Client: The target is a CinA family protein from Acinetobacter, possibly just one domain: MLQQCCQLLEDRLLKVAFIESASSGYLTSQFSIHKNSGADILLGGLVSYDPSIKISVLKVDPKLIETYTAESPQVTEEMCRLGQTLFQQADIVVSCTGLLKPGGSETTEKPVGTFFYSIYYKNNFYNFRRVLRGPAFL

The starting design is a 78-residue minibinder: MELVFESEEEREAFEERFRRLEERFENASLPEQLAIALGLIDRVLAAQAGGSPEEAQRWLARNLVADDDDEFYVTSAN

How does it sit?

Consultant: Its second helix lays Leu34, Leu38 and Ile41 against a largely hydrophobic target surface that includes Leu27, Phe31 and Tyr117. Its first helix covers the target's N-terminus, and its C-terminal strand pairs with the target's strand around Phe125 to Arg129. All structures and changes in binding here come from computation, not measurement.

Client: The first trial is Asp42Gln/Ser76Asn/Ala77Arg. Binder Asp42 hydrogen-bonds to target Tyr117, Ser76 grazes Asn124, and Ala77 rests against Tyr120 and Phe125.

Consultant: Predicted affinity decreases. Gln42 keeps its hydrogen bond and Asn76 gains one to target Asn124. Arg77 forms a salt bridge with target Glu77 but leaves Tyr120 and approaches Arg81, whose like charge may offset the benefit.

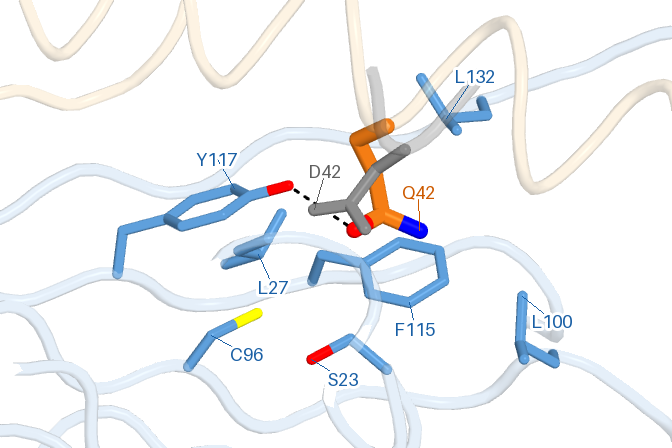
Asp42Gln near target Phe115 and Tyr117, with the old side chain gray, the new one orange and target residues blue. Dashes in these pictures mark polar contacts in a single prediction; the discussion ignores those that don't recur across predictions.

Client: What about Phe25Met/Ala37Phe/Trp59Asp? Phe25 covers target Met1, Gln4 and Cys5, Ala37 skims the same stretch, and Trp59 lies on Gly134 and Pro135.

Consultant: A large predicted loss, with no reliable placement of the binder. Removing two aromatic contacts could be responsible, as could crowding from Phe37.

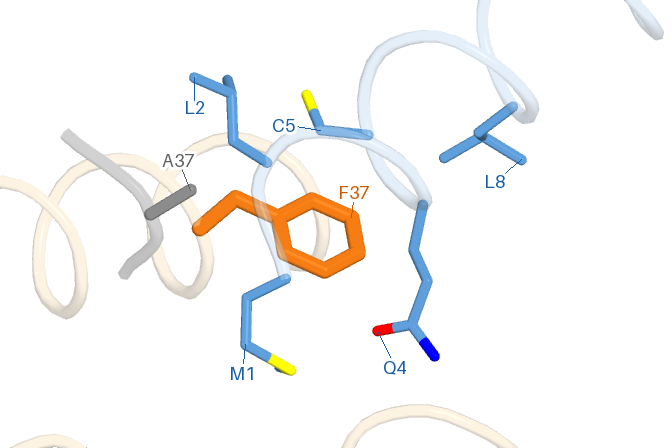
Ala37Phe beside target Met1, Leu2 and Cys5.

Client: And Glu32Gln/Leu34Tyr/Ala37Glu/Tyr73Lys? Glu32 touches target Phe128, Leu34 sits among Cys5, Phe31, Ile92 and Ile119, Ala37 is near Leu2, and Tyr73 pairs with Asn127.

Consultant: This comes out far behind in the prediction, and its position is uncertain. Tyrosine may be too large and polar for Leu34's pocket, though the other replacements could contribute.

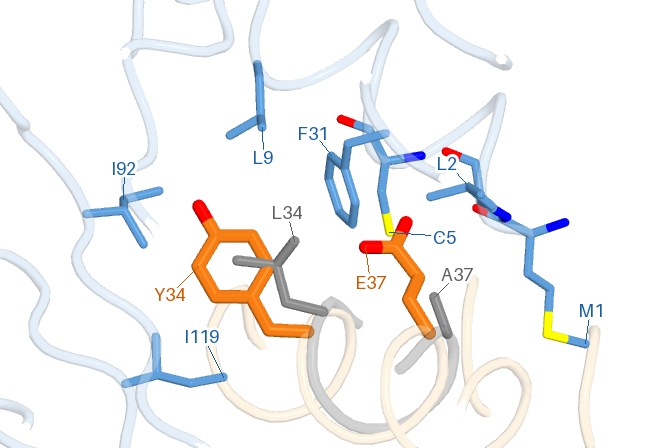
Leu34Tyr/Ala37Glu overlaid on the earlier pose, near target Cys5, Phe31 and Ile92.

Client: Next is Arg43Lys/Asp70Glu/Phe72Tyr. Arg43 touches target Leu132, Asp70 forms a salt bridge with Arg130, and Phe72 meets Tyr126 and Phe128.

Consultant: Predicted affinity increases, and this becomes the working design. All three keep their partners, while binder Asp68 gains contact with target Leu132 and Asp69 gains a backbone hydrogen bond to Val131. Slightly extended strand pairing may explain the gain, but no single replacement can be credited.

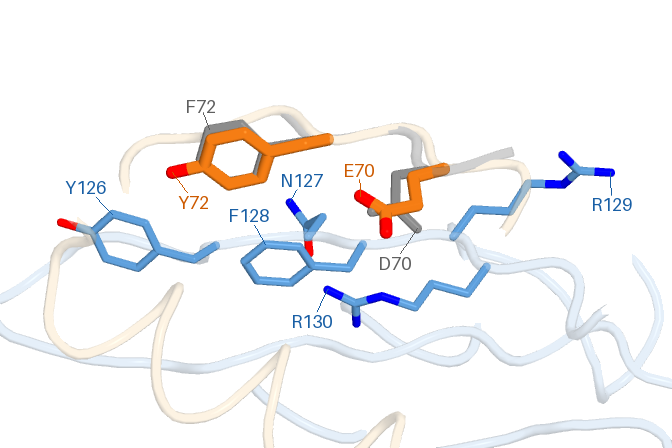
Phe72Tyr and Asp70Glu alongside target Tyr126, Phe128 and Arg130.

Client: How does Asp68Gly/Asp69Tyr/Ala77Lys fare? Besides those new contacts, Asp69 has a salt bridge with target Arg133, and Ala77 still rests against Tyr120.

Consultant: It is predicted to bind more weakly. Gly68 lets go of target Leu132, and Tyr69 trades the salt bridge for contact with Arg129. Lys77 adds a hydrogen bond to target Gln84, which perhaps cannot compensate for a looser binder loop.

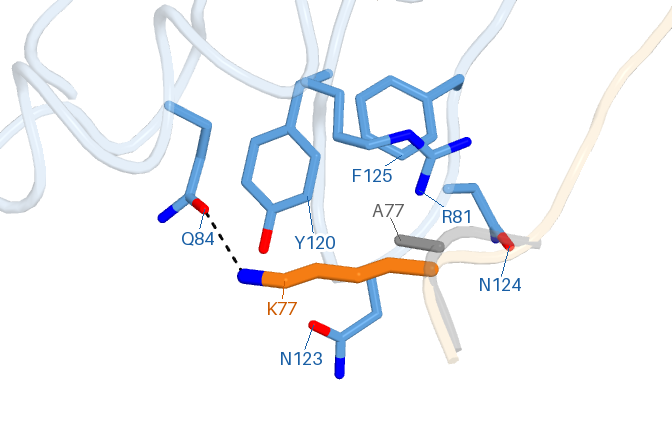
Ala77Lys near target Gln84, Tyr120 and Phe125.

Client: Consider Ile36Trp/Trp59Val/Glu70Gln. Ile36 only brushes target Met1 and Arg130, Trp59 covers Gly134 and Pro135, and Glu70 pairs its charge with Arg130.

Consultant: The result is a predicted loss. Trp36 finds little to touch, Val59 hardly reaches target Pro135, and neutral Gln70 cannot keep the salt bridge. Either lost interaction could matter.

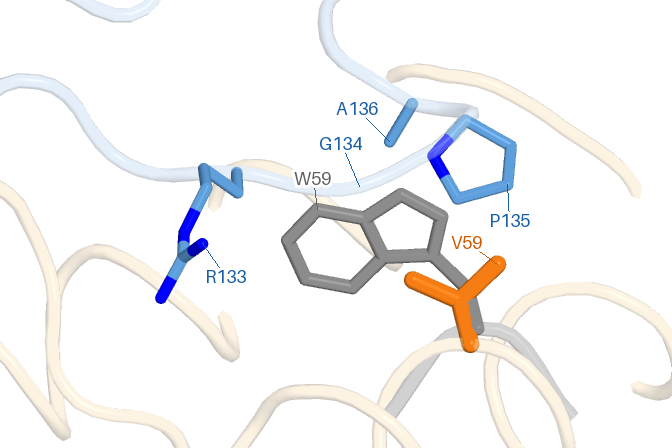
Trp59Val opposite target Gly134 and Pro135.

Client: What of Phe25Ala/Ala35Trp/Ala47Arg/Asn63Gln? Phe25 covers the target's N-terminus, Ala35 meets Phe128 and Arg130, and Ala47 and Asn63 skim the loop spanning Arg133 to Ala136.

Consultant: Predicted affinity decreases sharply. Trp35 adds contact with target Tyr117 and Arg129, but Ala25 retains only a faint touch on Met1. Arg47 finds no lasting partner and Gln63 stays peripheral. Losing the phenylalanine ring is a plausible cause, though Trp35's bulk may also strain the fit.

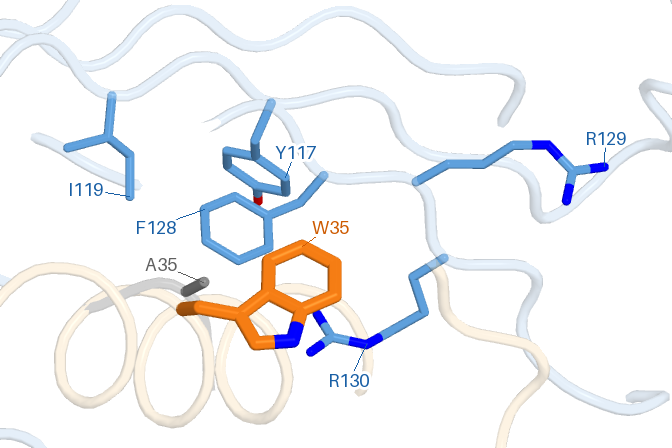
Ala35Trp among target Tyr117, Phe128 and Arg130.

Client: Then Pro31Leu/Ile41Asn/Tyr73Trp? Pro31 touches target Tyr121 and Tyr126, Ile41 contacts Leu2, Tyr26, Leu27 and Gln30, and Tyr73 pairs with Asn127.

Consultant: Predicted affinity is essentially unchanged, so the working design stays. Leu31 keeps the same partners, Asn41 loses both target leucines, and Trp73 spreads onto target Pro73, Phe128 and Arg129. Those changes may cancel out.

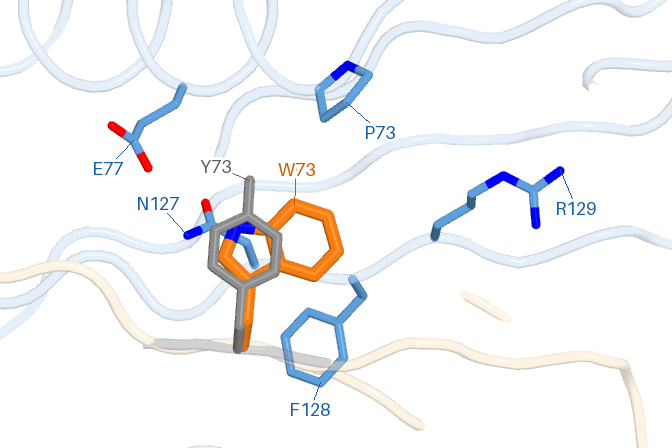
Tyr73Trp near target Pro73, Asn127 and Arg129.

Client: And Glu32Val/Leu34Asp/Glu71Val? Glu32 touches target Phe128, Leu34 fills its hydrophobic pocket, and Glu71 forms a salt bridge with Arg129.

Consultant: It falls far behind in the prediction, and the binder adopts a different pose. Asp34 now lies by target Tyr26 and Leu27, Val32 grazes Leu132, and Val71 keeps only the backbone bond to Arg129. Burying a charge is costly, which may drive position 34 out of the pocket.

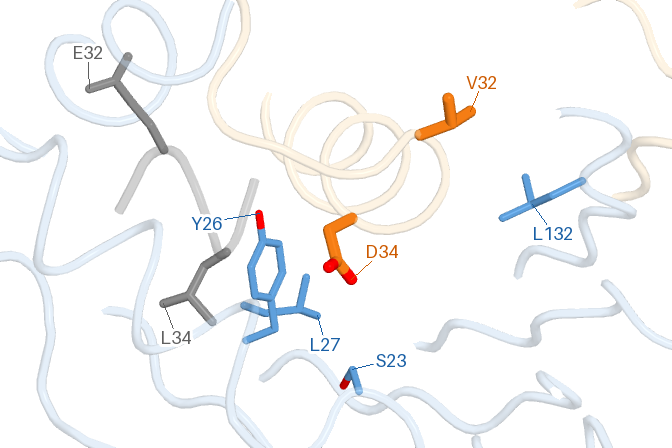
Leu34Asp/Glu32Val with the old binder overlaid on the new pose, near target Tyr26, Leu27 and Leu132.

Client: Now Leu45Phe/Ala46Ile/Asp69Lys/Tyr72Ser. Leu45 meets target Ser23, Tyr26 and Leu100, Ala46 scarcely reaches Leu100, Asp69 pairs with Arg133, and Tyr72 touches Tyr126 and Phe128.

Consultant: This comes out ahead in the prediction and becomes the working design. Phe45 keeps the same partners with a larger side chain, and Ile46 reaches target Phe115. Lys69 retains the backbone bond to target Val131, and Ser72 loses Tyr126. Fuller hydrophobic packing probably helps, especially since the salt bridges to target Arg129 and Arg133 both disappear.

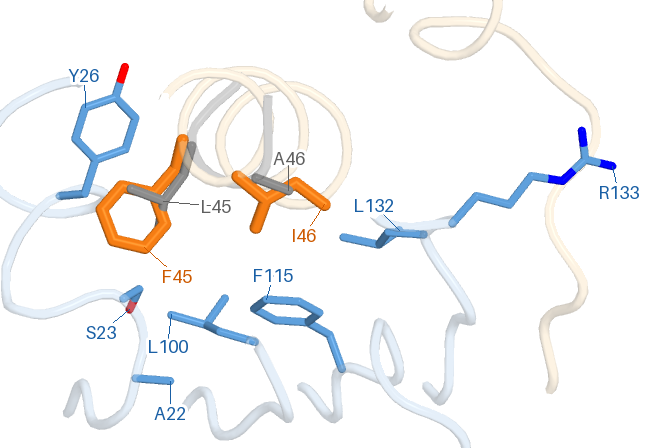
Leu45Phe/Ala46Ile among target Tyr26, Leu100 and Phe115.

Client: How about Asn63Trp/Asp67Glu/Ser76Tyr? Asn63 brushes target Arg133, Asp67 has no consistent partner, and Ser76 grazes Asn123 and Asn124.

Consultant: Predicted affinity decreases. Trp63 rests against target Arg133, Tyr76 hydrogen-bonds to Asn123, and Glu67 remains unengaged. These contacts don't explain the loss, although elsewhere binder Gln48 drops its hydrogen bond to target Tyr26.

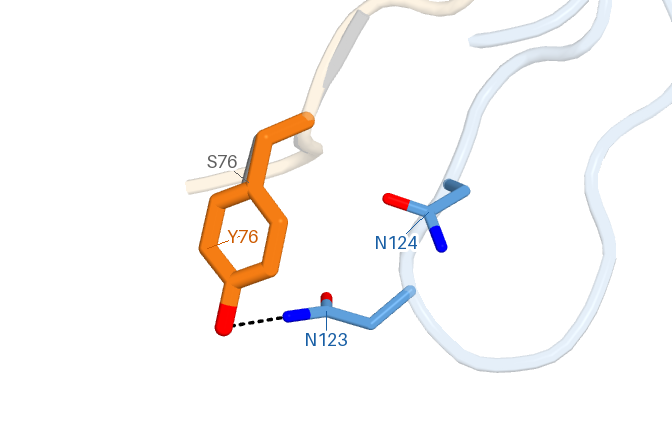
Ser76Tyr beside target Asn123 and Asn124.

Client: What happens with Phe18Leu/Leu34Arg/Ile36Tyr? Phe18 touches target Met1, Leu34 sits by Phe31 and Ile119, and Ile36 skims Met1 and Arg130.

Consultant: It is predicted to bind much more weakly, with no trustworthy docking. A long, charged arginine in Leu34's hydrophobic pocket is the likeliest cause.

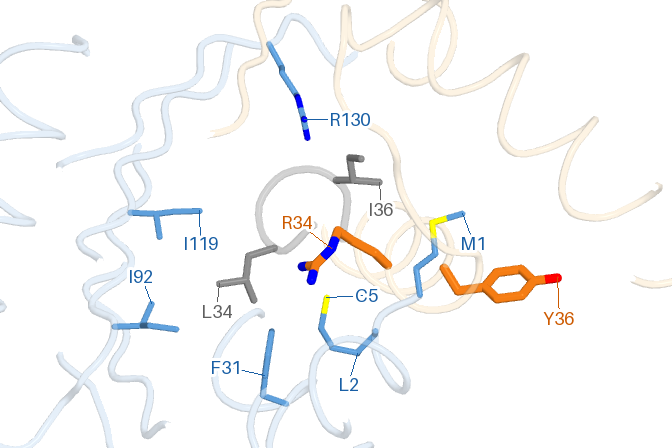
Leu34Arg/Ile36Tyr overlaid on the earlier pose, near target Phe31, Ile119 and Arg130.

Client: And Leu21Pro/Phe25Tyr/Leu30Asn/Lys69Arg? Leu21 and Phe25 cover target Met1, Leu30 meets Leu8, Leu9 and Tyr121, and Lys69 pairs with Val131.

Consultant: The predicted loss is large, and the binder's placement is unresolved. Proline may break the first helix, while asparagine would put a polar group against the target's leucines. Tyr25's own effect can't be separated.

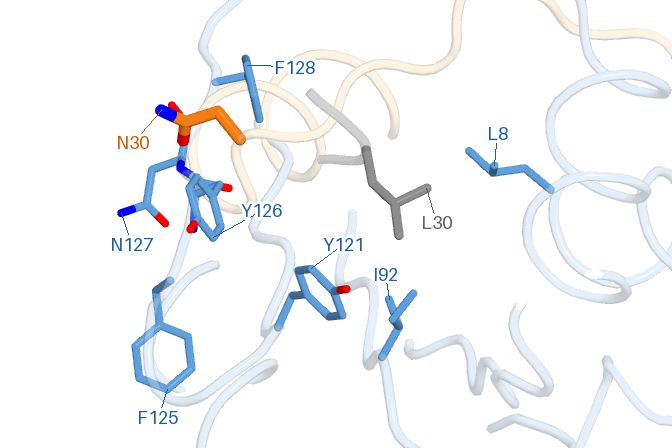
Leu30Asn overlaid on the earlier pose, near target Leu8 and Tyr121.

Client: Take Phe45Ile/Ser72Leu/Ala77Thr. Phe45 lies against target Ser23, Tyr26 and Leu100, Ser72 touches Phe128, and Ala77 meets Tyr120, Asn123 and Phe125.

Consultant: Predicted affinity decreases steeply. Yet Ile45 keeps its partners, Leu72 reaches target Tyr126, and Thr77 adds a hydrogen bond to Asn123's backbone. The cause is unclear, but binder Leu38, Ile41 and Gln48 each lose a contact, suggesting that the second helix sits less well.

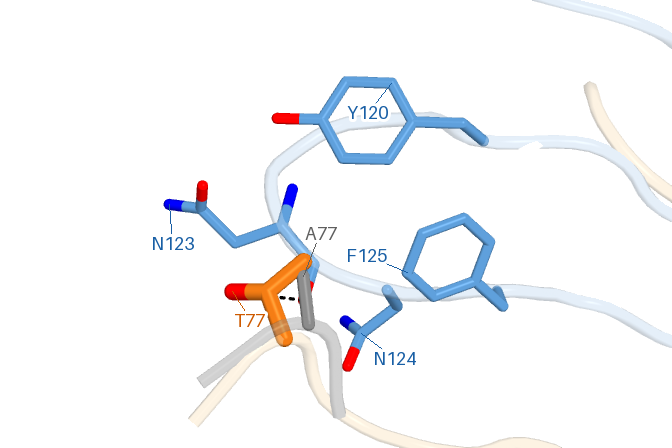
Ala77Thr beside target Tyr120, Asn123 and Phe125.

Client: What about Glu32Ile/Gln48Leu/Trp59Glu? Glu32 now only grazes target Phe128, Gln48 hydrogen-bonds to Tyr26, and Trp59 spans Arg133 to Pro135.

Consultant: This lands well behind in the prediction, a large loss. Ile32 settles against target Phe128, but Leu48 touches Tyr26 without a hydrogen bond, and Glu59 keeps only Pro135. Losing that bond and the broad tryptophan ring probably outweighs the added packing.

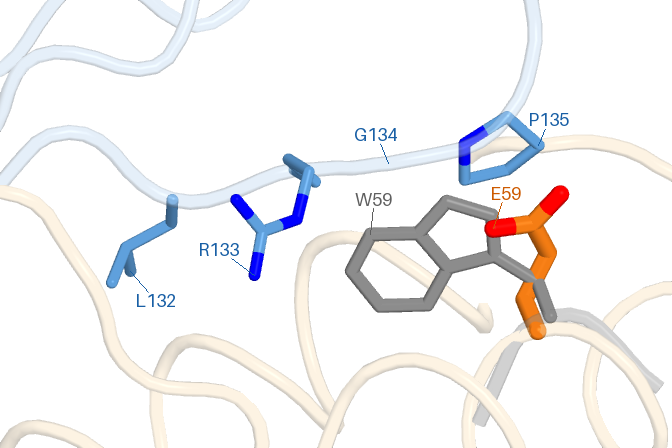
Trp59Glu opposite target Arg133, Gly134 and Pro135.

Client: And Phe25Leu/Leu34Glu/Asp68Glu/Ser72Thr? Phe25 covers target Met1, Gln4 and Cys5, Leu34 occupies its pocket, Asp68 touches Val131 and Leu132, and Ser72 meets Phe128.

Consultant: Much weaker binding is predicted, and no dependable complex emerges. Glu34 would again bring charge into a hydrophobic site, and Leu25 may cover less than the ring does.

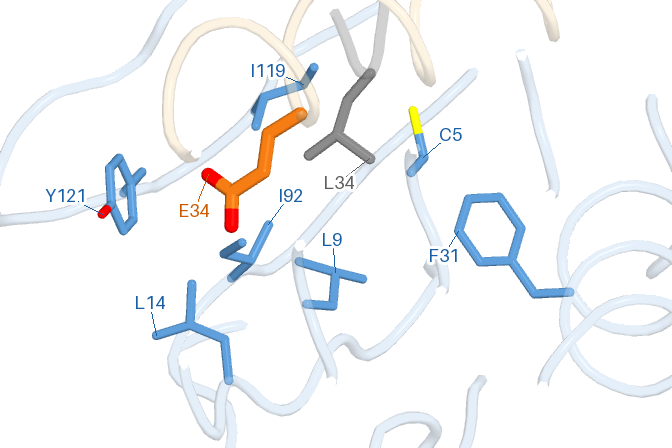
Leu34Glu overlaid on the earlier pose, among target Phe31, Ile92 and Ile119.

Client: Which design is best overall?

Consultant: The working design, carrying Arg43Lys/Leu45Phe/Ala46Ile/Asp69Lys/Asp70Glu/Phe72Ser. It comes out far ahead of the start in the prediction, with a confidently modelled interface: MELVFESEEEREAFEERFRRLEERFENASLPEQLAIALGLIDKVFIAQAGGSPEEAQRWLARNLVADDKEESYVTSAN

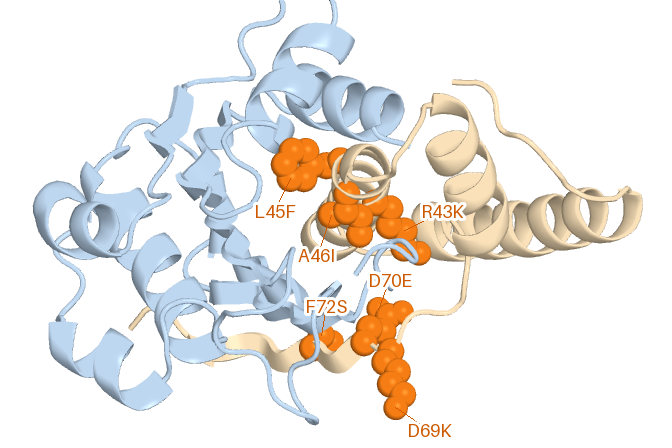
The final complex, with the target pale blue, the binder pale orange and side chains that differ from the start as orange spheres.

Client: So what does this target want from a binder?

Consultant: The predictions favor a hydrophobic helix face, with binder Leu34 in the pocket formed by target Cys5, Phe31, Ile92 and Ile119, flanked by Leu30 and Leu38. They favor Phe25 over the target's N-terminus and Trp59 on its Pro135 loop. Every trial replacing Leu34, Phe25 or Trp59 falls behind, though always with other changes present.

Larger hydrophobic side chains at binder positions 45 and 46 appear to suit target Tyr26, Leu100 and Phe115. The best design also keeps hydrogen bonds from Asp42 to target Tyr117 and Gln48 to Tyr26, Glu70's salt bridge to Arg130, and backbone pairing along the target's strand, where binder position 72 needs no aromatic ring.

The predictions argue against charge or polar bulk at binder position 34 and, more tentatively, against proline in the first helix or enlarging Ala77. Extra hydrogen bonds at the strand's tip bring no predicted gain in these combinations.